Minibinder design against a Thermofilum PIN domain-containing protein

A helical aspartate flanked by leucines marked this site on a PIN domain-containing protein from Thermofilum. A 63-residue minibinder covered it with a four-stranded sheet. All structures were modeled, and every effect on binding is a prediction drawn from them.

Target sequence: MFPVLMSKKTESCLEAILDTSAIIFAAERGVGLLELAFSVPESVCKVIIPSPVVSELRNLAKGRGSRSRAARAALEVIEAGRSKHGSLLEVIDVSGLSTPVDDVILLLAKSGQRVVITADRKMKKKACALGVRVYSVAKAYLSAR

Starting binder: MSLYEFVEVPDRAFLFVRDKNGRYPYALLAERDENGRFVIRGQAPTEEEIRELAEEAAREAAQ

Here is the predicted structure of the unmutated complex.
Amino acid sequence: MFPVLMSKKTESCLEAILDTSAIIFAAERGVGLLELAFSVPESVCKVIIPSPVVSELRNLAKGRGSRSRAARAALEVIEAGRSKHGSLLEVIDVSGLSTPVDDVILLLAKSGQRVVITADRKMKKKACALGVRVYSVAKAYLSAR
Amino acid sequence: MSLYEFVEVPDRAFLFVRDKNGRYPYALLAERDENGRFVIRGQAPTEEEIRELAEEAAREAAQ
């Protein structure tokens, strides 16, 4: 269910970048990525996922255990979102770069009208230090309930 | 210390990672696409691109 807040995104809207930790958190709680992203106190109109995040999830999904199962669920949630809401969820291709995923996310956020949603305290610290808007995935989750 | 340095010029944005010796072991580059939206370029900035940026910054600092 998308509330009335969604109708304002075309006038002044931000893209929400979800890192690997945020997507796994969402998958573990059974919360949709768009629902989560639209729950932050910003006018979010789109979710973006850098391709190295998808690669990390694919690598995690190869294992056994609860984290690997969550990674497989996260990949299914991404694909479902792209199939159902393709205009609202984008995987941004940055393949061909050998560079830390955090740095890709930070440049995307700092250079554009974007916010970061993460479960990782280290990422939150880095984003704050660069003046990048950043939200805890746990806080966004509580707002979505 | 590993600090980020962000530099934006009209059509490009750079993120530099600085090591504890004051050197920049790598950098990322974003460029404006056809819609004016910054997106990551799949290739790291070249040494020439970094030199040009450093020269521009030096000119601005001298003003």

The aspartate, target D103, initially made hydrogen bonds with binder Y4 and Y26. Nearby target L107 touched binder F6, L15, L28, A30 and I40. Every mutation was made in the binder, and each candidate was compared with the baseline, the best design up to that point.

1. P45K was predicted to improve binding greatly. The loop proline had no steady target contact, whereas lysine made a hydrogen bond to target S98. Binder Q43 also began to touch target L97 and bond to the S98 backbone. The longer polar side chain, perhaps helped by a more flexible backbone, seemed to secure this edge of the interface. P45K entered the baseline.

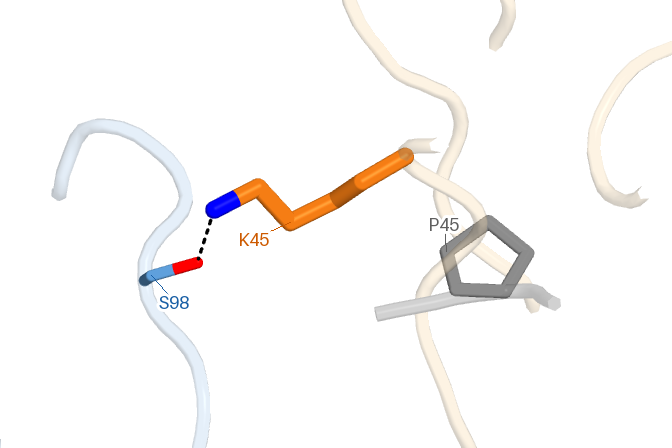
P45K beside target S98, with the old side chain in gray, the new one in orange and target residues in blue. Each close-up shows one of several predicted models, with close polar atoms joined by dashes; the discussion ignores those that don't recur across predictions.

2. Relative to the baseline, F6I, I40V and I50A together greatly weakened the modeled association. On strand 1, I6 lost target L107 and S111 and picked up L130. On strand 4, the shorter V40 kept target L108 and gained L97 but lost V94, V104 and L107. Helical position 50 touched the target in neither form. Thinner hydrophobic packing was a plausible cause, though no mutation was isolated.

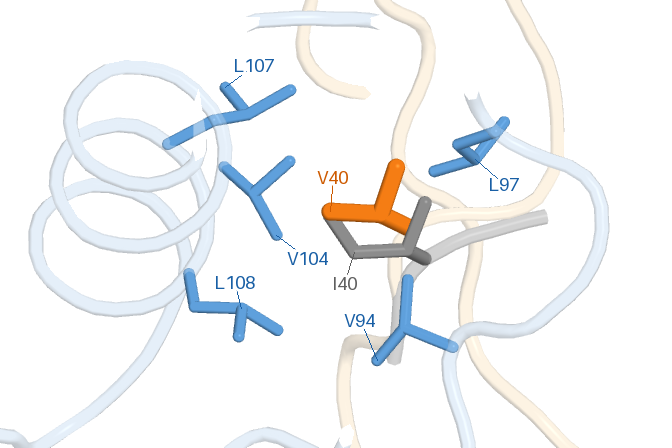
I40V with target V94, L97, V104, L107 and L108.

3. Following L28F, the complex was predicted to be much less stable. The strand 3 leucine had sat against target T99, D103, V104 and L107, and the variant could not be placed reliably. A rigid aromatic ring was probably too bulky for this central spot.

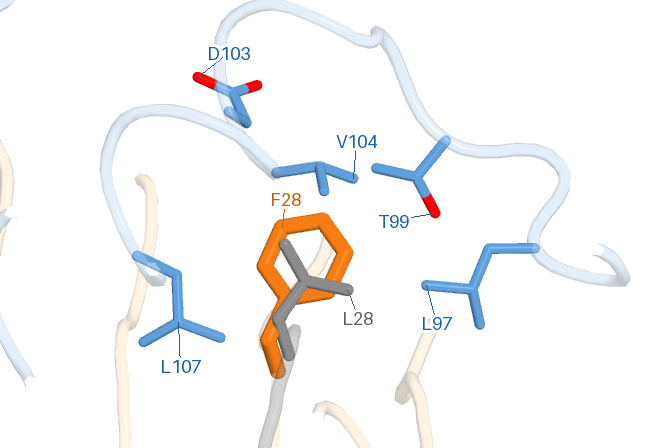
L28F with target T99, D103, V104 and L107.

4. The variant with F6A, E8K and L28R was expected to bind far less avidly than the baseline. Its position on the target was uncertain. Alanine removed the ring that had met target L107, K110 and S111, lysine reversed a peripheral charge, and arginine put a charge where leucine had met V104 and L107. Any of these could have contributed.

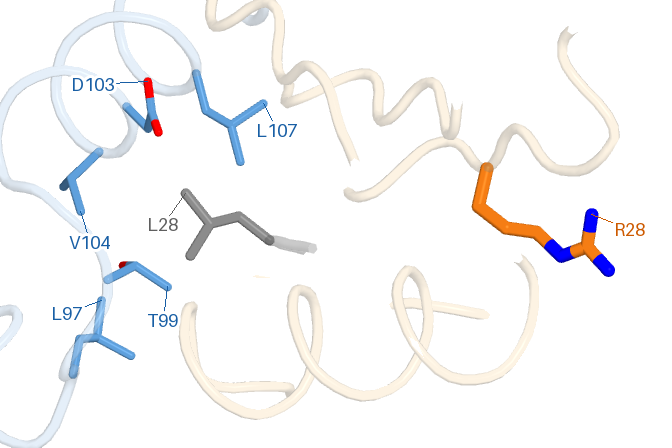
L28R with target T99, D103, V104 and L107.

5. After Y26R, R37H and G42I, predicted affinity was much lower, and no dependable binding arrangement emerged. Y26 had bonded to target D103, R37 had formed salt bridges with target E15 and E90, and G42 had only grazed target L97. Disrupted polar contacts or added bulk on strand 4 might have been responsible.

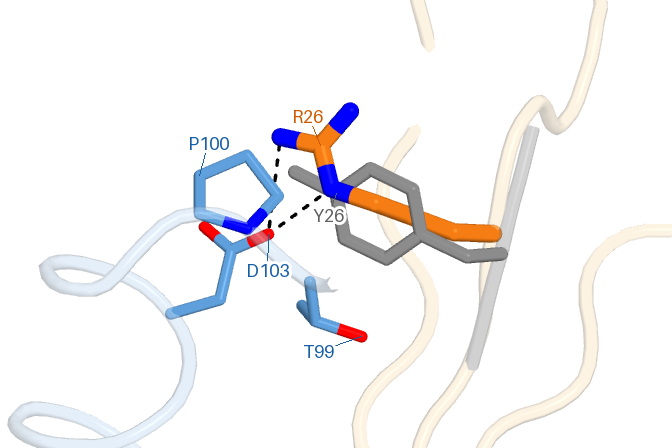
Y26R with target T99, P100 and D103.

6. Y26H, Q43E and A54K together improved predicted binding. On strand 3, the smaller H26 kept the hydrogen bond to target D103 and the packing on T99 and P100, while binder V17 gained contact with D103. On strand 4, E43 extended glutamine's bond with the target S98 backbone into a network with the backbones and side chains of S98 and T99. A carboxylate is well suited to accepting bonds from such amides and hydroxyls. Helical K54 stayed off the interface. All three joined the baseline, their separate shares unknown.

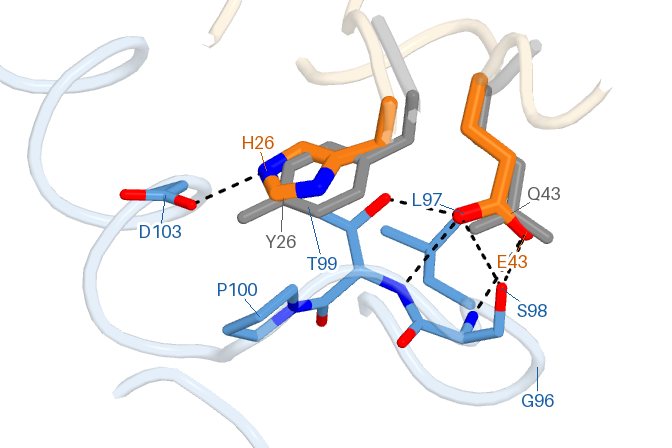
Q43E and Y26H with target L97, S98, T99, P100 and D103.

7. Against the new baseline, L15I sharply weakened the computed association. The strand 2 leucine had spanned target L107 and L130, but isoleucine reached only L107. Branching nearer the backbone apparently gave the wrong shape despite an equal volume.

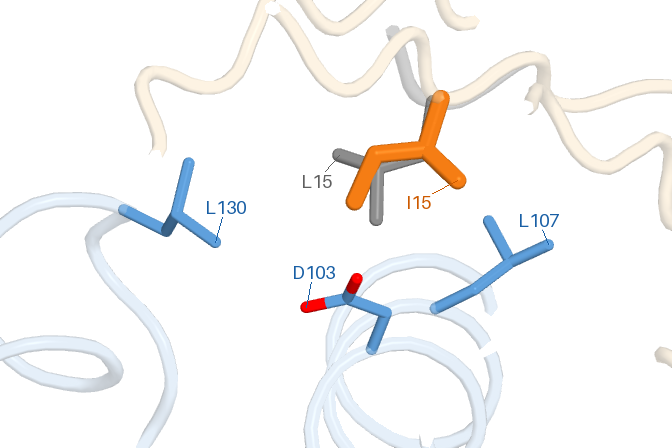
L15I with target D103, L107 and L130.

8. With Y4H, L15I and L28V, the modeled complex was far less stable and had no trustworthy pose. Strand 1 Y4 had bonded to target D103 and rested against L106, K126 and L130. Both it and the central L28 were shortened, but L15I had already been costly alone, so their effects could not be judged.

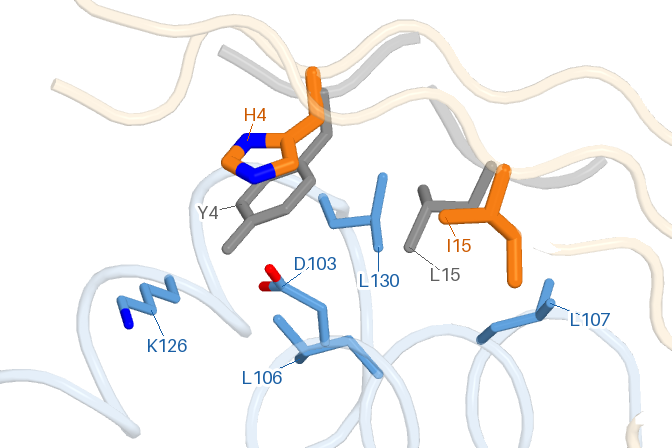
Y4H and L15I with target D103, L106, L107, K126 and L130.

9. The H26Q variant was predicted to bind less avidly than the baseline. Glutamine kept target T99 but lost P100 and the hydrogen bond to D103, and binder V17 also left D103. A ring, whether histidine or tyrosine, seemed better at holding a donor in place while lying against the proline.

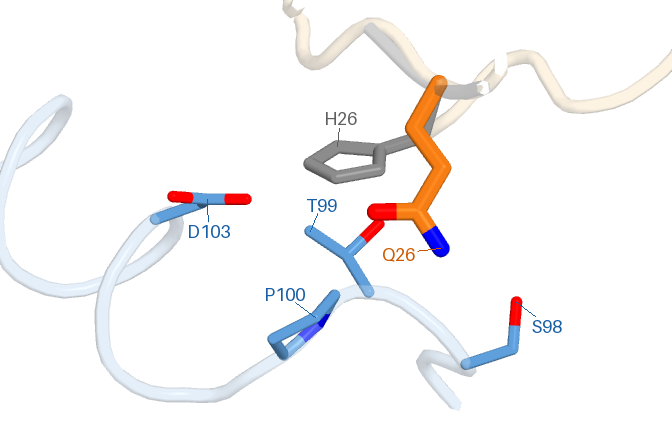
H26Q with target T99, P100 and D103.

10. After E43I, computed affinity was much lower. Isoleucine touched target L97 and T99, but its side chain could not replace glutamate's hydrogen bonds to S98 and T99. New bonds from binder H26 to T99 and K45 to the S98 backbone did not compensate. This suggested that the target loop needed a polar partner at position 43.

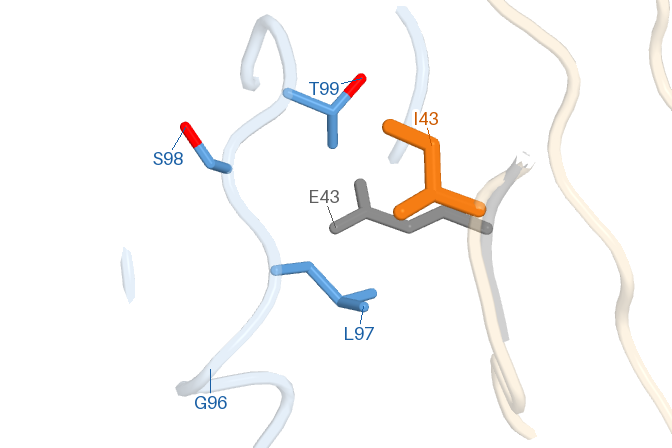
E43I with target L97, S98 and T99.

11. E8T, L28Y and R37Y were together predicted to weaken binding severely, and the docking was unreliable. E8 had only skimmed target K110 and S111. Tyrosine at 37 removed the charge that paired with target E15 and E90, and at 28 it introduced another large ring. The result was consistent with L28F, without singling out that position.

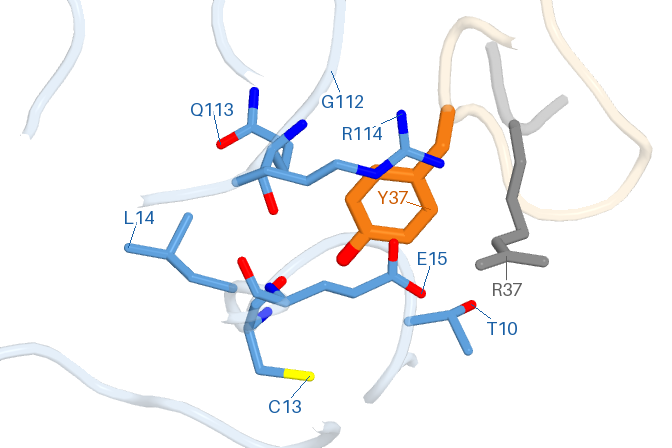
R37Y with target E15, Q113 and R114.

12. Compared with the baseline, L15V greatly weakened the predicted association. Like isoleucine, valine held target L107 but fell short of L130. Binder F6 picked up L130 while losing S111, and binder Y4 and L28 lost target K126 and D103, respectively. Leucine's reach again appeared to matter.

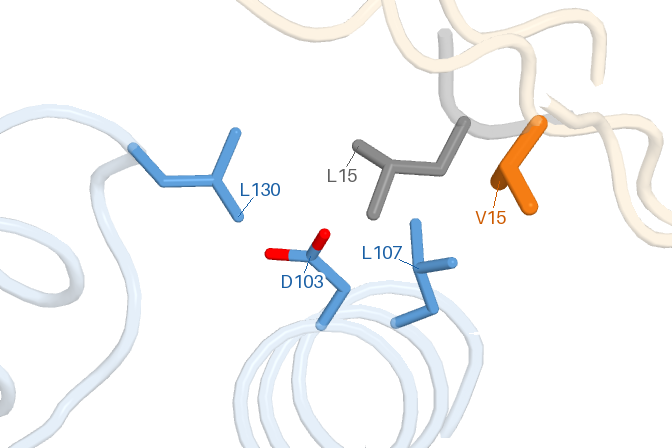
L15V with target D103, L107 and L130.

13. Following F6L, A13L and A30L, the complex was expected to be much less stable, and the model did not settle on a credible placement. Strand 2 A13 had lain at the fringe of target L107 and S111, and strand 3 A30 directly against L107. Larger side chains there may have crowded the helix, though F6 also lost its ring.

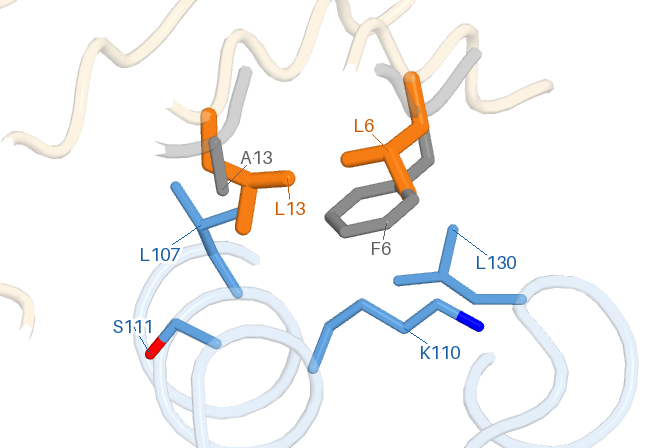
F6L and A13L with target L107, K110, S111 and L130.

14. The variant with F6L alone was predicted to bind about as well as the baseline, which was retained. Leucine kept only target K110, giving up L107 and S111. Binder R37 lost its salt bridge to target E90, but moved away from like-charged K46 and packed against E15, Q113 and R114, possibly offsetting the losses. This pointed to the alanine replacements, alone or in combination with F6L, as the trouble in candidate 13.

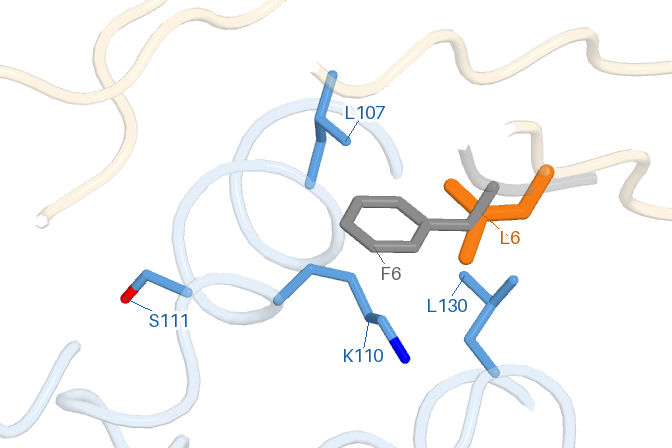
F6L with target L107, K110, S111 and L130.

15. After A13V, L15Y and R37N, modeled affinity was far lower. V13 packed against target L107 and S111, while Y15 kept L107 and L130, added L106 and bonded to D103. However, binder Y4 lost D103 and L106, as though displaced by the new tyrosine, and N37 had no steady contact in place of the salt bridges. Either loss could have outweighed the gains.

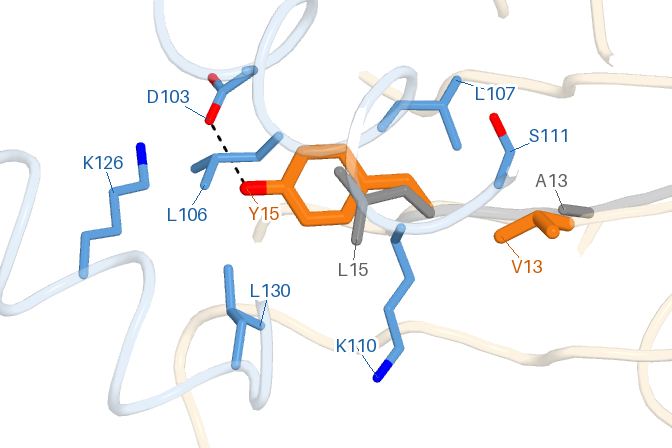
L15Y and A13V with target D103, L106, L107, K110, S111 and L130.

16. F6Y, P25L and E52A together improved binding in the prediction. Y6 touched target L107, K110 and S111, just as phenylalanine had. Position 25 on strand 3 and position 52 in the helix had no steady target contact before or after. Binder Y4 lost its packing on target D103, and binder F38 its backbone bond to target R114, so the contacts did not explain the gain. All three mutations were carried forward.

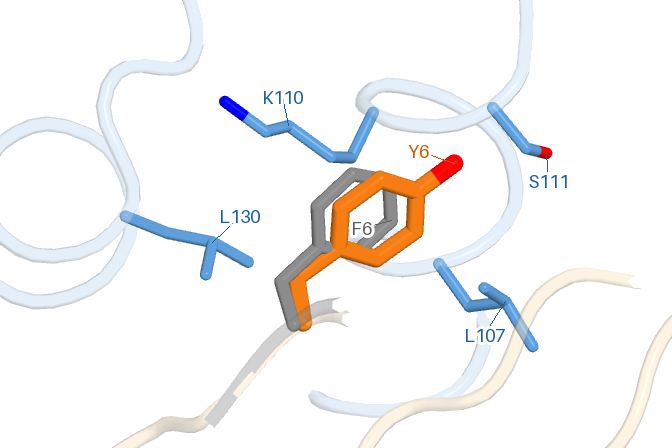
F6Y with target L107, K110, S111 and L130.

17. Relative to that baseline, Y6L, V17H and H26V greatly weakened the computed association. L6 exchanged target L107 and S111 for L130. On strand 2, H17 added a hydrogen bond to target D103, but V26 lost its own along with P100, and binder L15 lost L130. The new donor did not rescue the combination, whose losses echoed those of H26Q and the position 15 variants.

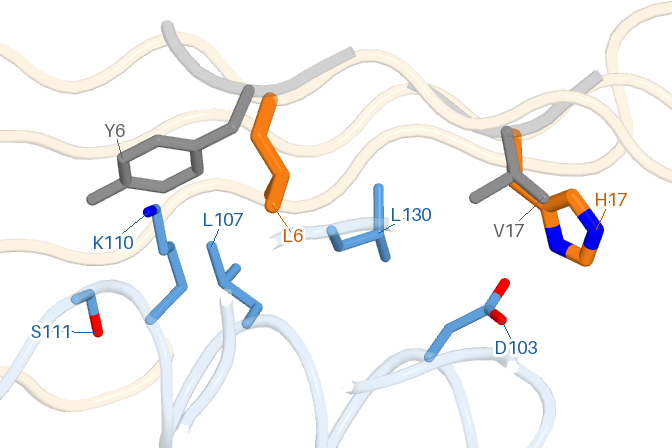
Y6L and V17H with target D103, L107, K110, S111 and L130.

18. Following Y6N, the predicted complex was much less stable. Asparagine retained only target K110, and binder M1, V17 and I40 lost target K125, D103 and V104, respectively. Leucine had been tolerated at position 6 in an earlier baseline with the same lone contact, so asparagine's polarity beside the target's leucines may have mattered more than the missing ring.

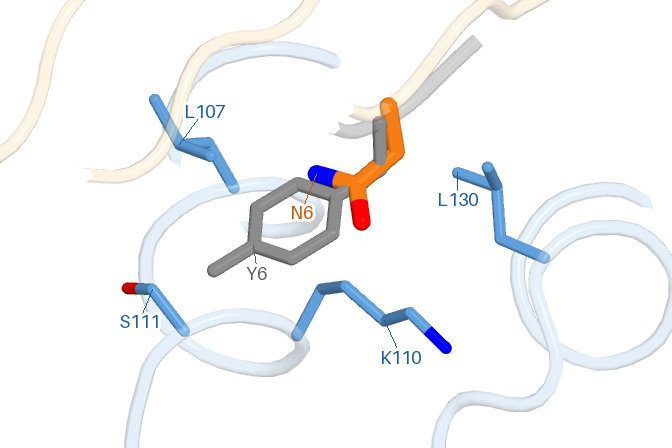
Y6N with target L107, K110, S111 and L130.

The best design was candidate 16, which carried F6Y, P25L, Y26H, Q43E, P45K, E52A and A54K. It had a confidently modeled interface and was predicted to bind far better than the starting binder.

Final binder: MSLYEYVEVPDRAFLFVRDKNGRYLHALLAERDENGRFVIRGEAKTEEEIRALKEEAAREAAQ

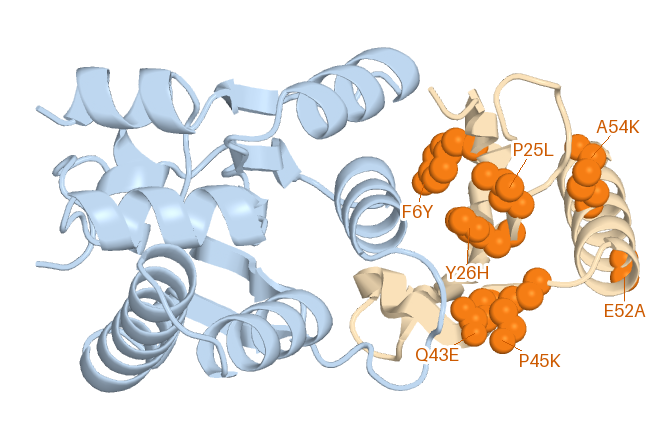
The final complex, with the target in pale blue, the binder in pale orange and side chains that differ from the start as orange spheres.

Overall, the predictions favored a closely fitted hydrophobic center over target V104, L107, L108 and L130, with leucine at binder 15 and 28. I40 and the small A13 and A30 were also worth keeping, though changed only in combinations. Position 6 suited an aromatic side chain and tolerated leucine. Around this center, the models favored ring-borne donors for target D103 from binder Y4 and H26, and polar partners for target S98 and T99 from binder E43 and K45. Binder R37 paired with target E90, but its value was never isolated. The predictions argued against β-branched residues at 15, a bulky ring at 28, a small polar residue at 6, glutamine at 26 and a purely hydrophobic side chain at 43.